Researcher: The target is mitochondrial Cx9C motif-containing protein 4, from saccharomyceta: MKPKPIPTSSQPCHSFACAIQDCLTKNSYQEERCRDQIIALYKCCDLFYQENGRDARTPSCPRPDLLKLKLQQYGLM

The starting design is a 70-residue minibinder: SKLEEKRFRLKARFFAKIIVGEENKKAVKAVTKEVMEEFKAASPKEKADYINPKKLAFWKLVRKKASKYR

Predicted complex (target, then binder):
């Protein structure tokens, strides 16, 4: 059994932000076509804050208060 | 190119909304403008880094410009 490639990103949730950017590029920056990728980023950010505390920061995540508002807007909390 | 700048502006506006919140329209507009100013002044190598989704340069730029609106 061959080992799988190790992800190149070491920043929390960065891969989900990359997925949004890739989706936007493929869909002529039509944000509504990338809703699933946007939600995935928010879910990753929610877990990031759960695991690391509300004072933790990563470039790809909004602050916890804004994240909560977004999760509510998408019906995810 | 003009098309490249247009696409980058759309990306900048979108991620500004992510970081500062779409309801803070003044902050979104200001962050987008500041990110675009940095992009337009950037060298070709720096522009490529901002465009490349695997590089952190773009996200760090947006976060930096957004920090004064938090």
């Amino acid at each position: 059994m061959k080992p799988k490639p190790i992800p190149t990103s070491s920043q929390p949730c960065h891969s989900f932000a990359c997925a949004i950017q890739d989706c936007l590029t493929k869909n002529s920056y039509q944000e509504e076509r990338c809703r699933d990728q946007i939600i995935a980023l928010y879910k990753c950010c929610d877990l990031f804050y759960q695991e690391n505390g509300r004072d933790a920061r990563t470039p790809s995540c909004p602050r916890p208060d804004l994240l909560k508002l977004k999760l509510q807007q998408y019906g995810l909390m | 190119s003009k098309l490249e700048e247009k696409r980058f502006r759309l990306k900048a506006r979108f991620f500004a909304k992510i970081i500062v919140g779409e309801e803070n329209k003044k902050a979104v507009k200001a962050v987008t403008k500041e990110v675009m100013e940095e992009f337009k002044a950037a060298s070709p190598k720096e522009k490529a880094d901002y465009i490349n989704p695997k590089k952190l340069a773009f996200w760090k730029l947006v976060r930096k410009k957004a920090s004064k609106y938090r």

How does it sit?

Modeller: All structures and binding outcomes here are computed, not measured. The binder's first helix sets Phe14 against target Ile20, Leu24, Glu31 and Ile38, with Phe15 also on Ile20. Binder Pro53, in a loop, meets target Gln21, while the fourth helix lies across target Gln11, His14 and Ala17.

Researcher: Does mutating binder phenylalanine 14 to asparagine improve binding?

Modeller: No, it's predicted to be a large step backward. No reliable pose emerges, probably because a small polar amide suits the target's hydrophobic patch poorly.

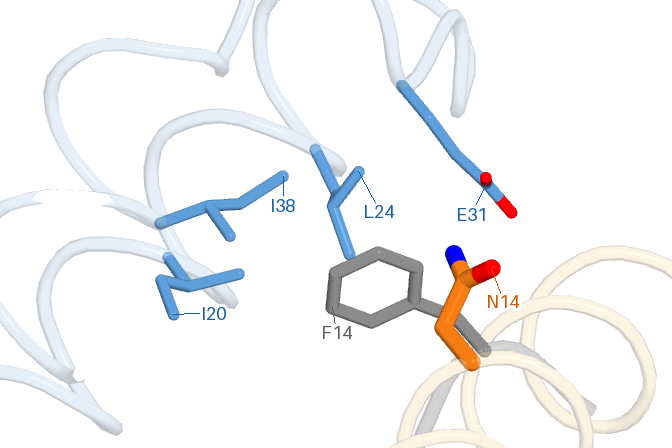
Phenylalanine 14 (old, gray) to asparagine (new, orange), overlaid on the earlier pose, with target Ile20, Leu24, Glu31 and Ile38 (blue). Throughout, dashed lines are the polar contacts of just the one model drawn; the description keeps to bonds found in a majority of the models.

Researcher: Is glycine 21 to arginine a gain, a loss or neutral?

Modeller: Neutral, by prediction. This loop position only grazes target Leu66, and arginine adds merely a brush with target Leu69.

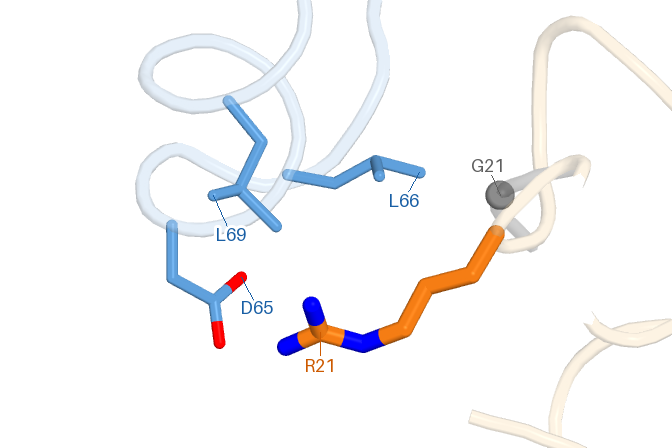
Glycine 21 to arginine, near target Asp65, Leu66 and Leu69.

Researcher: Does phenylalanine 14 to leucine weaken binding?

Modeller: No, predicted binding is much stronger. Leucine gives up target Ile20 but keeps Leu24, Glu31 and Ile38, and binder Lys11 now reaches Leu24 too. A smaller hydrophobe seems to fit better. This becomes the template for further mutations.

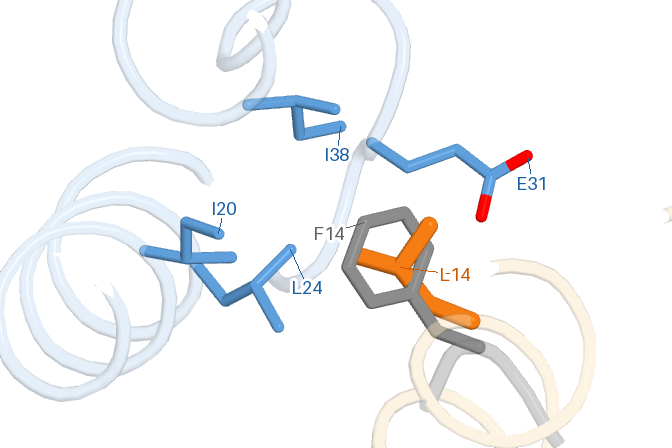
Phenylalanine 14 to leucine, with target Ile20, Leu24, Glu31 and Ile38.

Researcher: Is phenylalanine 15 to leucine with isoleucine 18 to glycine an improvement?

Modeller: No, a large predicted setback, with no dependable pose. Phe15 rested on target Ile20 and Gln21, and Ile18 skimmed several hydrophobic target residues. Lost bulk or glycine's loosening of the helix could be responsible; the mutations cannot be separated.

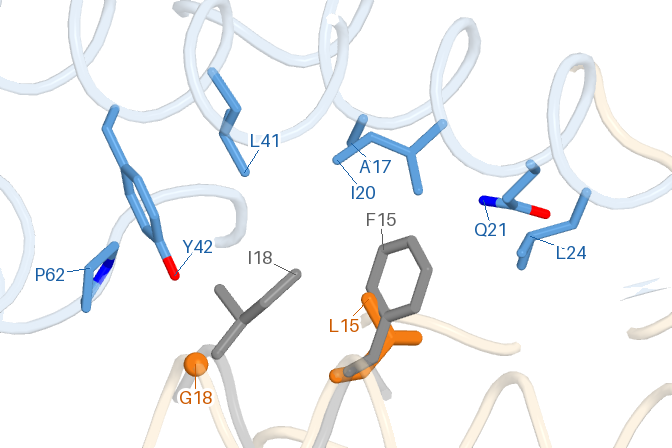
Phenylalanine 15 to leucine and isoleucine 18 to glycine, overlaid on the earlier pose, near target Ile20, Gln21 and Tyr42.

Researcher: How would you label tryptophan 59 to leucine with serine 67 to aspartate?

Modeller: A large computed gain, and both enter the template. Position 59 keeps target Ala17 but releases Pro59 and Ser60. Binder Phe15 now reaches target Ala17, and binder Lys60 target Pro59, perhaps allowing a closer fit. Neither residue at 67 makes a lasting contact, though this variant alone cannot divide the credit.

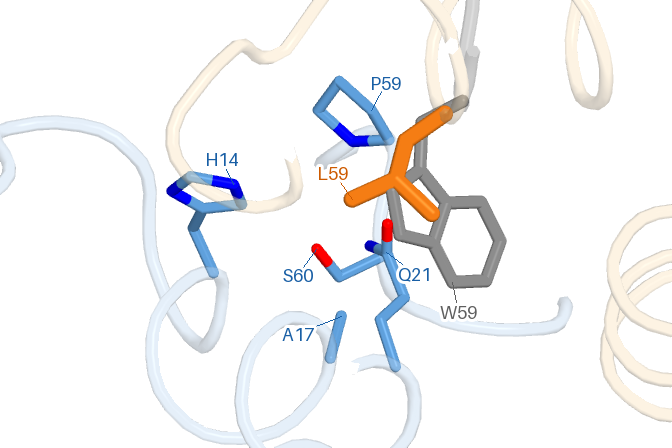
Tryptophan 59 to leucine, near target Ala17, Pro59 and Ser60.

Researcher: Does phenylalanine 58 to arginine make a weaker binder?

Modeller: Yes, much weaker in the model. Arginine hydrogen-bonds to target Gln21, which phenylalanine only brushed, but binder Lys11 loses its own bond there and its packing on target Leu24. Binder Phe15 also leaves target Ile20. Arginine may be displacing a better partner.

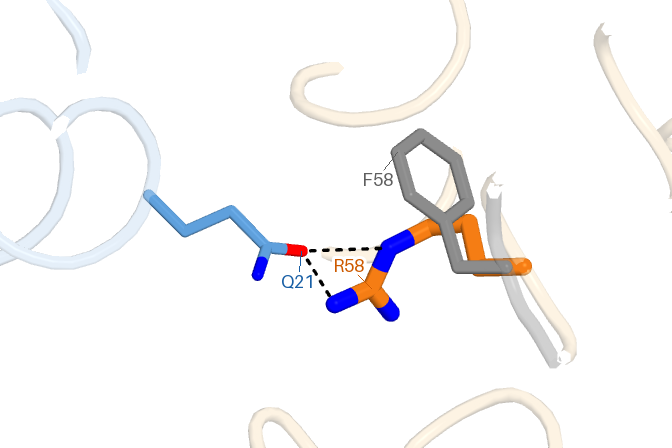
Phenylalanine 58 to arginine, beside target Gln21.

Researcher: Does isoleucine 19 to leucine improve on the template?

Modeller: No, it's predicted to be on par. Packing on target Cys61 gives way to light touches along that loop, while binder Ile18 picks up target Leu41, possibly compensating.

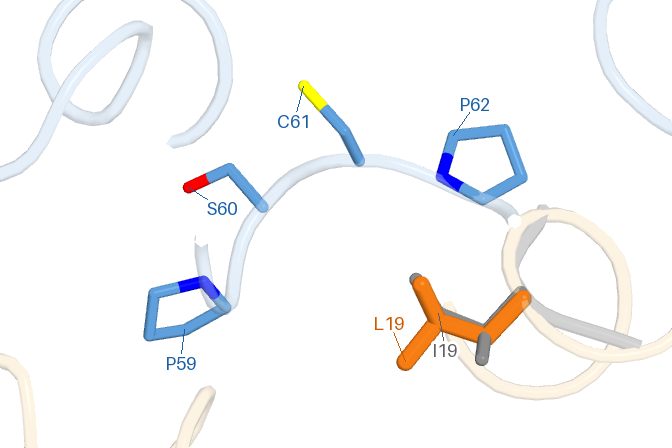
Isoleucine 19 to leucine, with target Pro59, Ser60, Cys61 and Pro62.

Researcher: Gain, loss or neutral for lysine 54 to threonine?

Modeller: Neutral, as modelled. Either side chain only skims target His14 and Cys18, so little seems at stake.

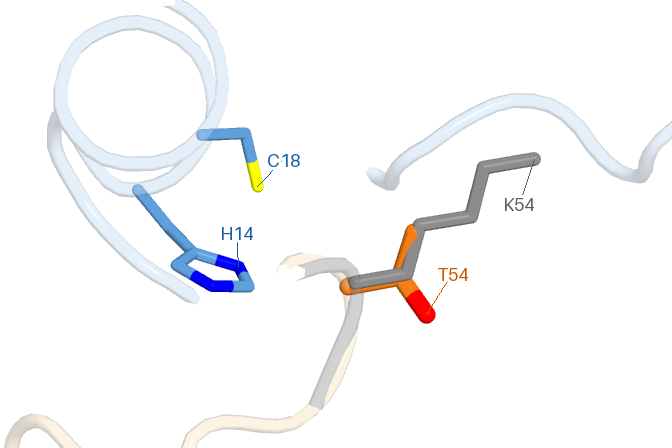
Lysine 54 to threonine, near target His14 and Cys18.

Researcher: Does glycine 21 to isoleucine with proline 53 to tyrosine weaken binding?

Modeller: Yes, greatly in the prediction, and the pose becomes uncertain. Gly21 hardly met the target, whereas Pro53 lay against target Cys18 and Gln21, with a backbone hydrogen bond to His14. That makes losing proline the likelier cause, without isolating it.

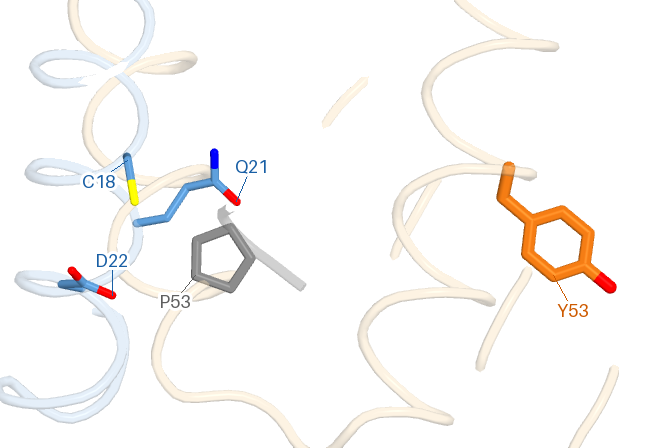
Proline 53 to tyrosine, overlaid on the earlier pose, near target Cys18, Gln21 and Asp22.

Researcher: Is lysine 60 to tyrosine an improvement?

Modeller: No, expected binding is level. Both lean on target Pro59, where lysine's hydrocarbon stem apparently serves as well as a ring.

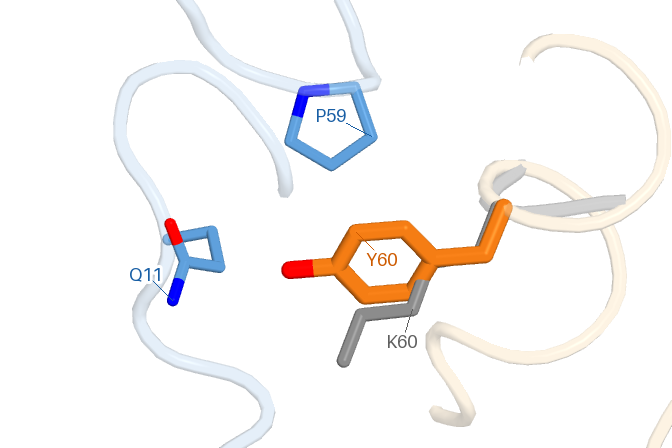
Lysine 60 to tyrosine, with target Gln11 and Pro59.

Researcher: What label fits glutamate 23 to lysine?

Modeller: Computationally neutral. The hydrogen bond to target Gln73 disappears, as does binder Arg13's salt bridge to target Glu31, suggesting neither is essential.

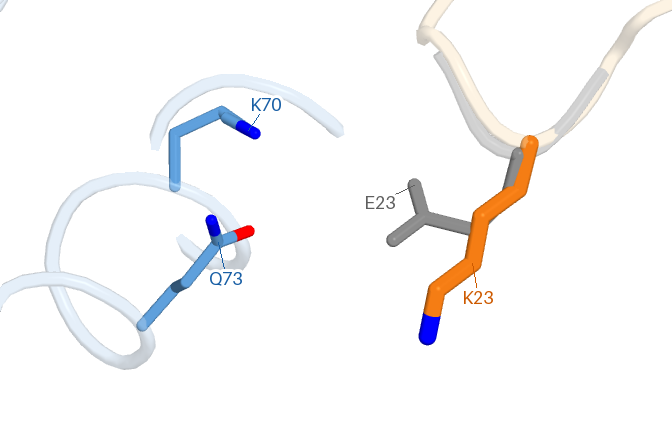
Glutamate 23 to lysine, near target Lys70 and Gln73.

Researcher: Is binding weaker with leucine 59 to tryptophan?

Modeller: Yes, predicted to be far weaker. The ring keeps target Ala17 and regains Ser60, but binder Phe15 loses Ala17, and binder Pro53 loses target His14 and Cys18, perhaps through crowding. Because binder Asp67 remains, this isolates leucine's advantage.

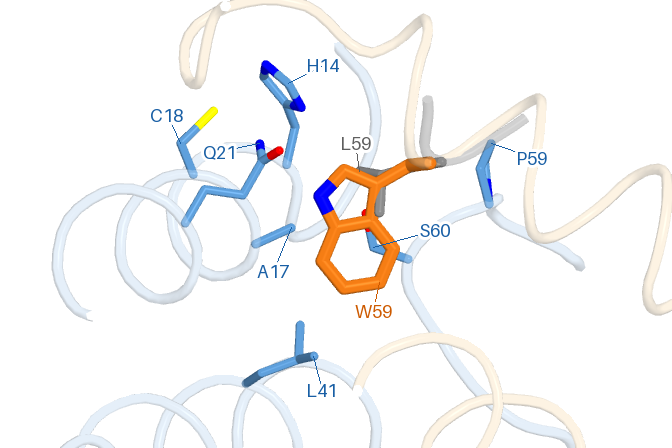
Leucine 59 to tryptophan, with target His14, Ala17, Cys18 and Ser60.

Researcher: Does leucine 14 to asparagine improve on the template?

Modeller: No, it's a modelled step backward. Asparagine retains target Leu24 and Glu31 but loses Ile38. Binder Ile18 gains packing on target Ile20, Ile38 and Tyr42, apparently too little to replace a hydrophobe at 14.

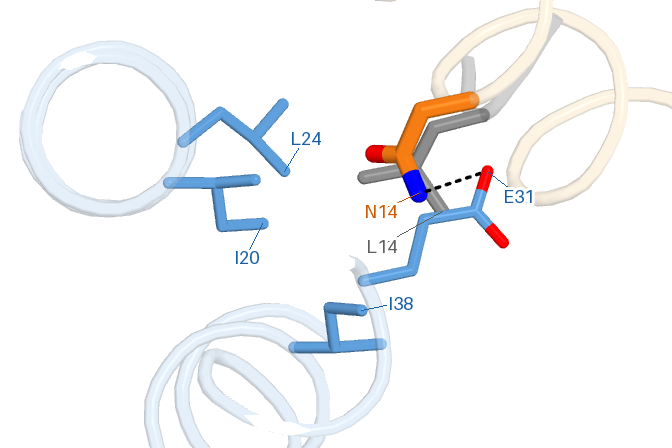
Leucine 14 to asparagine, with target Leu24, Glu31 and Ile38.

Researcher: Is isoleucine 18 to lysine a gain, a loss or neutral?

Modeller: A large predicted loss. Where isoleucine touched lightly, lysine forms a salt bridge with target Glu31, hydrogen-bonds to Tyr42 and presses on Ile38. Yet binder Arg13, Leu14 and Phe15 lose target Glu31, Ile38 and Ala17, respectively. Displacing neighbours and placing charge among hydrophobes probably outweigh the new bonds.

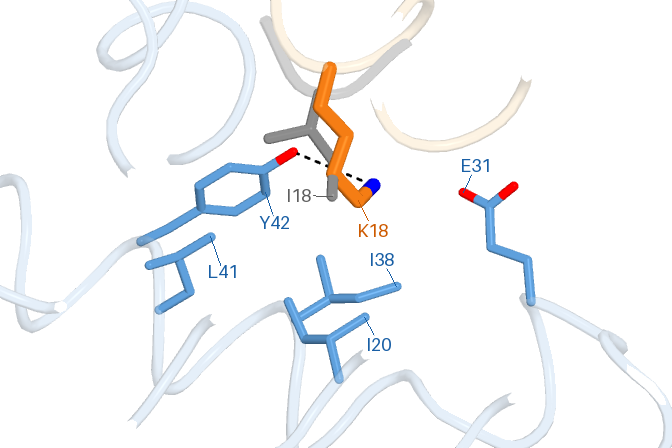
Isoleucine 18 to lysine, with target Glu31, Ile38 and Tyr42.

Researcher: Does proline 53 to glutamine weaken binding?

Modeller: Yes, computed binding is weaker. Glutamine keeps target Gln21 but loses Cys18 and the backbone bond to His14. Proline's rigid ring may hold the loop in shape for both.

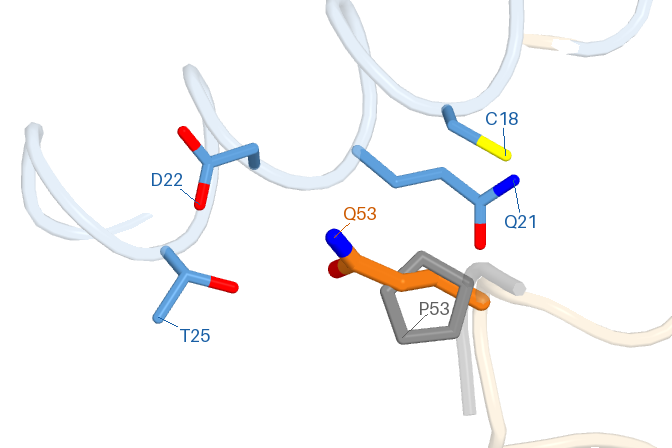
Proline 53 to glutamine, near target Cys18 and Gln21.

Researcher: Is isoleucine 19 to tyrosine an improvement?

Modeller: No, the prediction is about even. Tyrosine keeps target Cys61, adds Pro62 and hydrogen-bonds to the Pro59 backbone. Binder Phe15 loses target Ala17, which may offset that.

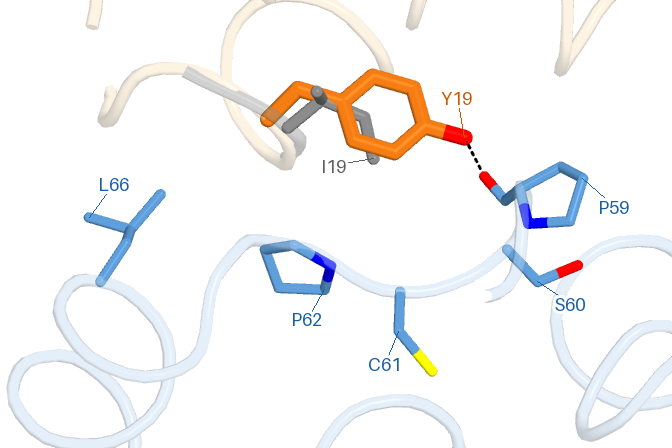
Isoleucine 19 to tyrosine, with target Pro59, Cys61 and Pro62.

Researcher: How would you label leucine 14 to phenylalanine?

Modeller: A large modelled loss. The ring recovers target Ile20, but binder Lys11, Arg13 and Phe15 lose target Leu24, Glu31 and Ala17, respectively. Extra bulk here seems to hold neighbours away.

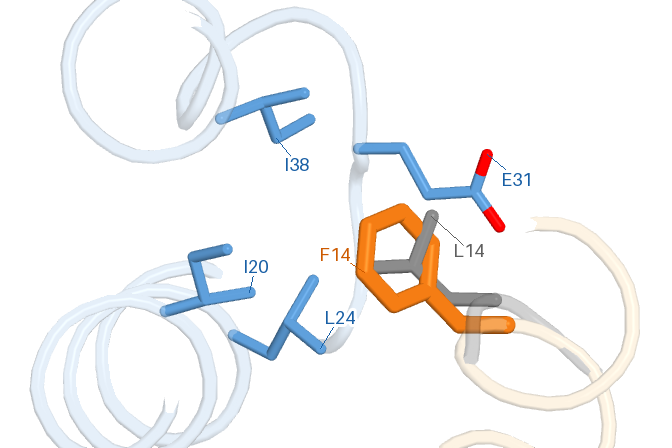
Leucine 14 to phenylalanine, with target Ile20, Leu24, Glu31 and Ile38.

Researcher: Does leucine 56 to glutamate make a weaker binder?

Modeller: No, expected binding is essentially unchanged. Glutamate stays against target Gln11 and trades packing on His14 for a hydrogen bond to Ser10, apparently an even exchange.

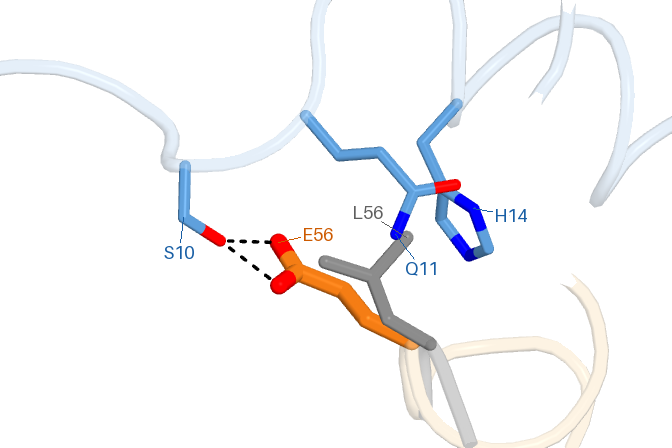
Leucine 56 to glutamate, near target Ser10, Gln11 and His14.

Researcher: Is arginine 70 to glutamine an improvement?

Modeller: Yes, a predicted improvement, and it joins the template. The terminal arginine sat near target Arg57, positive against positive. Uncharged glutamine just grazes target Arg63, so the benefit probably comes from relieving repulsion.

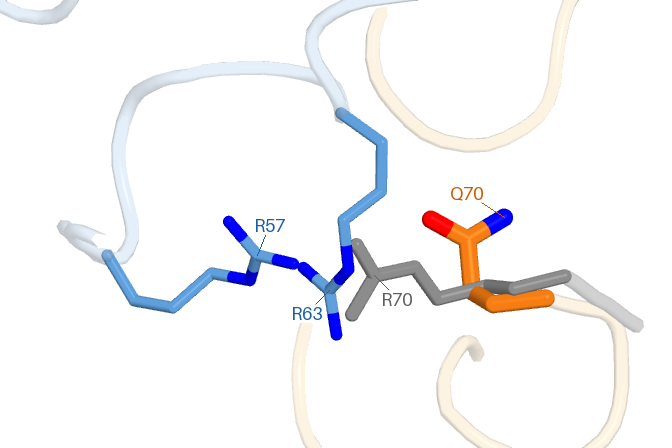
Arginine 70 to glutamine, near target Arg57 and Arg63.

Researcher: Which design is best overall?

Modeller: The one carrying Leu14, Leu59, Asp67 and Gln70. It is predicted to bind far better than the start, with a confidently modelled interface in which binder Asp67 forms a salt bridge with target Arg63. Its sequence is: SKLEEKRFRLKARLFAKIIVGEENKKAVKAVTKEVMEEFKAASPKEKADYINPKKLAFLKLVRKKADKYQ

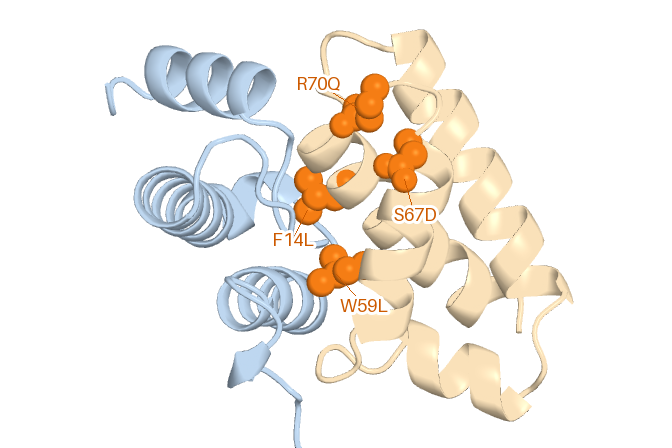
The final complex, target pale blue and binder pale orange, with side chains that differ from the start as orange spheres.

Researcher: What does this target want from a binder?

Modeller: The predictions favor medium-sized hydrophobes at two binder positions: leucine at 14, against target Leu24 and Ile38, and leucine at 59, against target Ala17. They favor proline at 53 and phenylalanine over arginine at 58. The best design also keeps binder Phe15 on target Ala17 and Ile20, and binder Lys11 bonded to target Gln21, though neither is varied alone. Near the target's arginines, a neutral residue at binder position 70 is favored, and aspartate at 67 may help.

Binder positions 19, 21, 23, 54, 56 and 60 tolerate the single mutations tried. The changes to avoid, by these predictions, are bulky aromatics at 14 or 59, asparagine at 14, replacing proline at 53, and positive charge at 18, 58 or 70.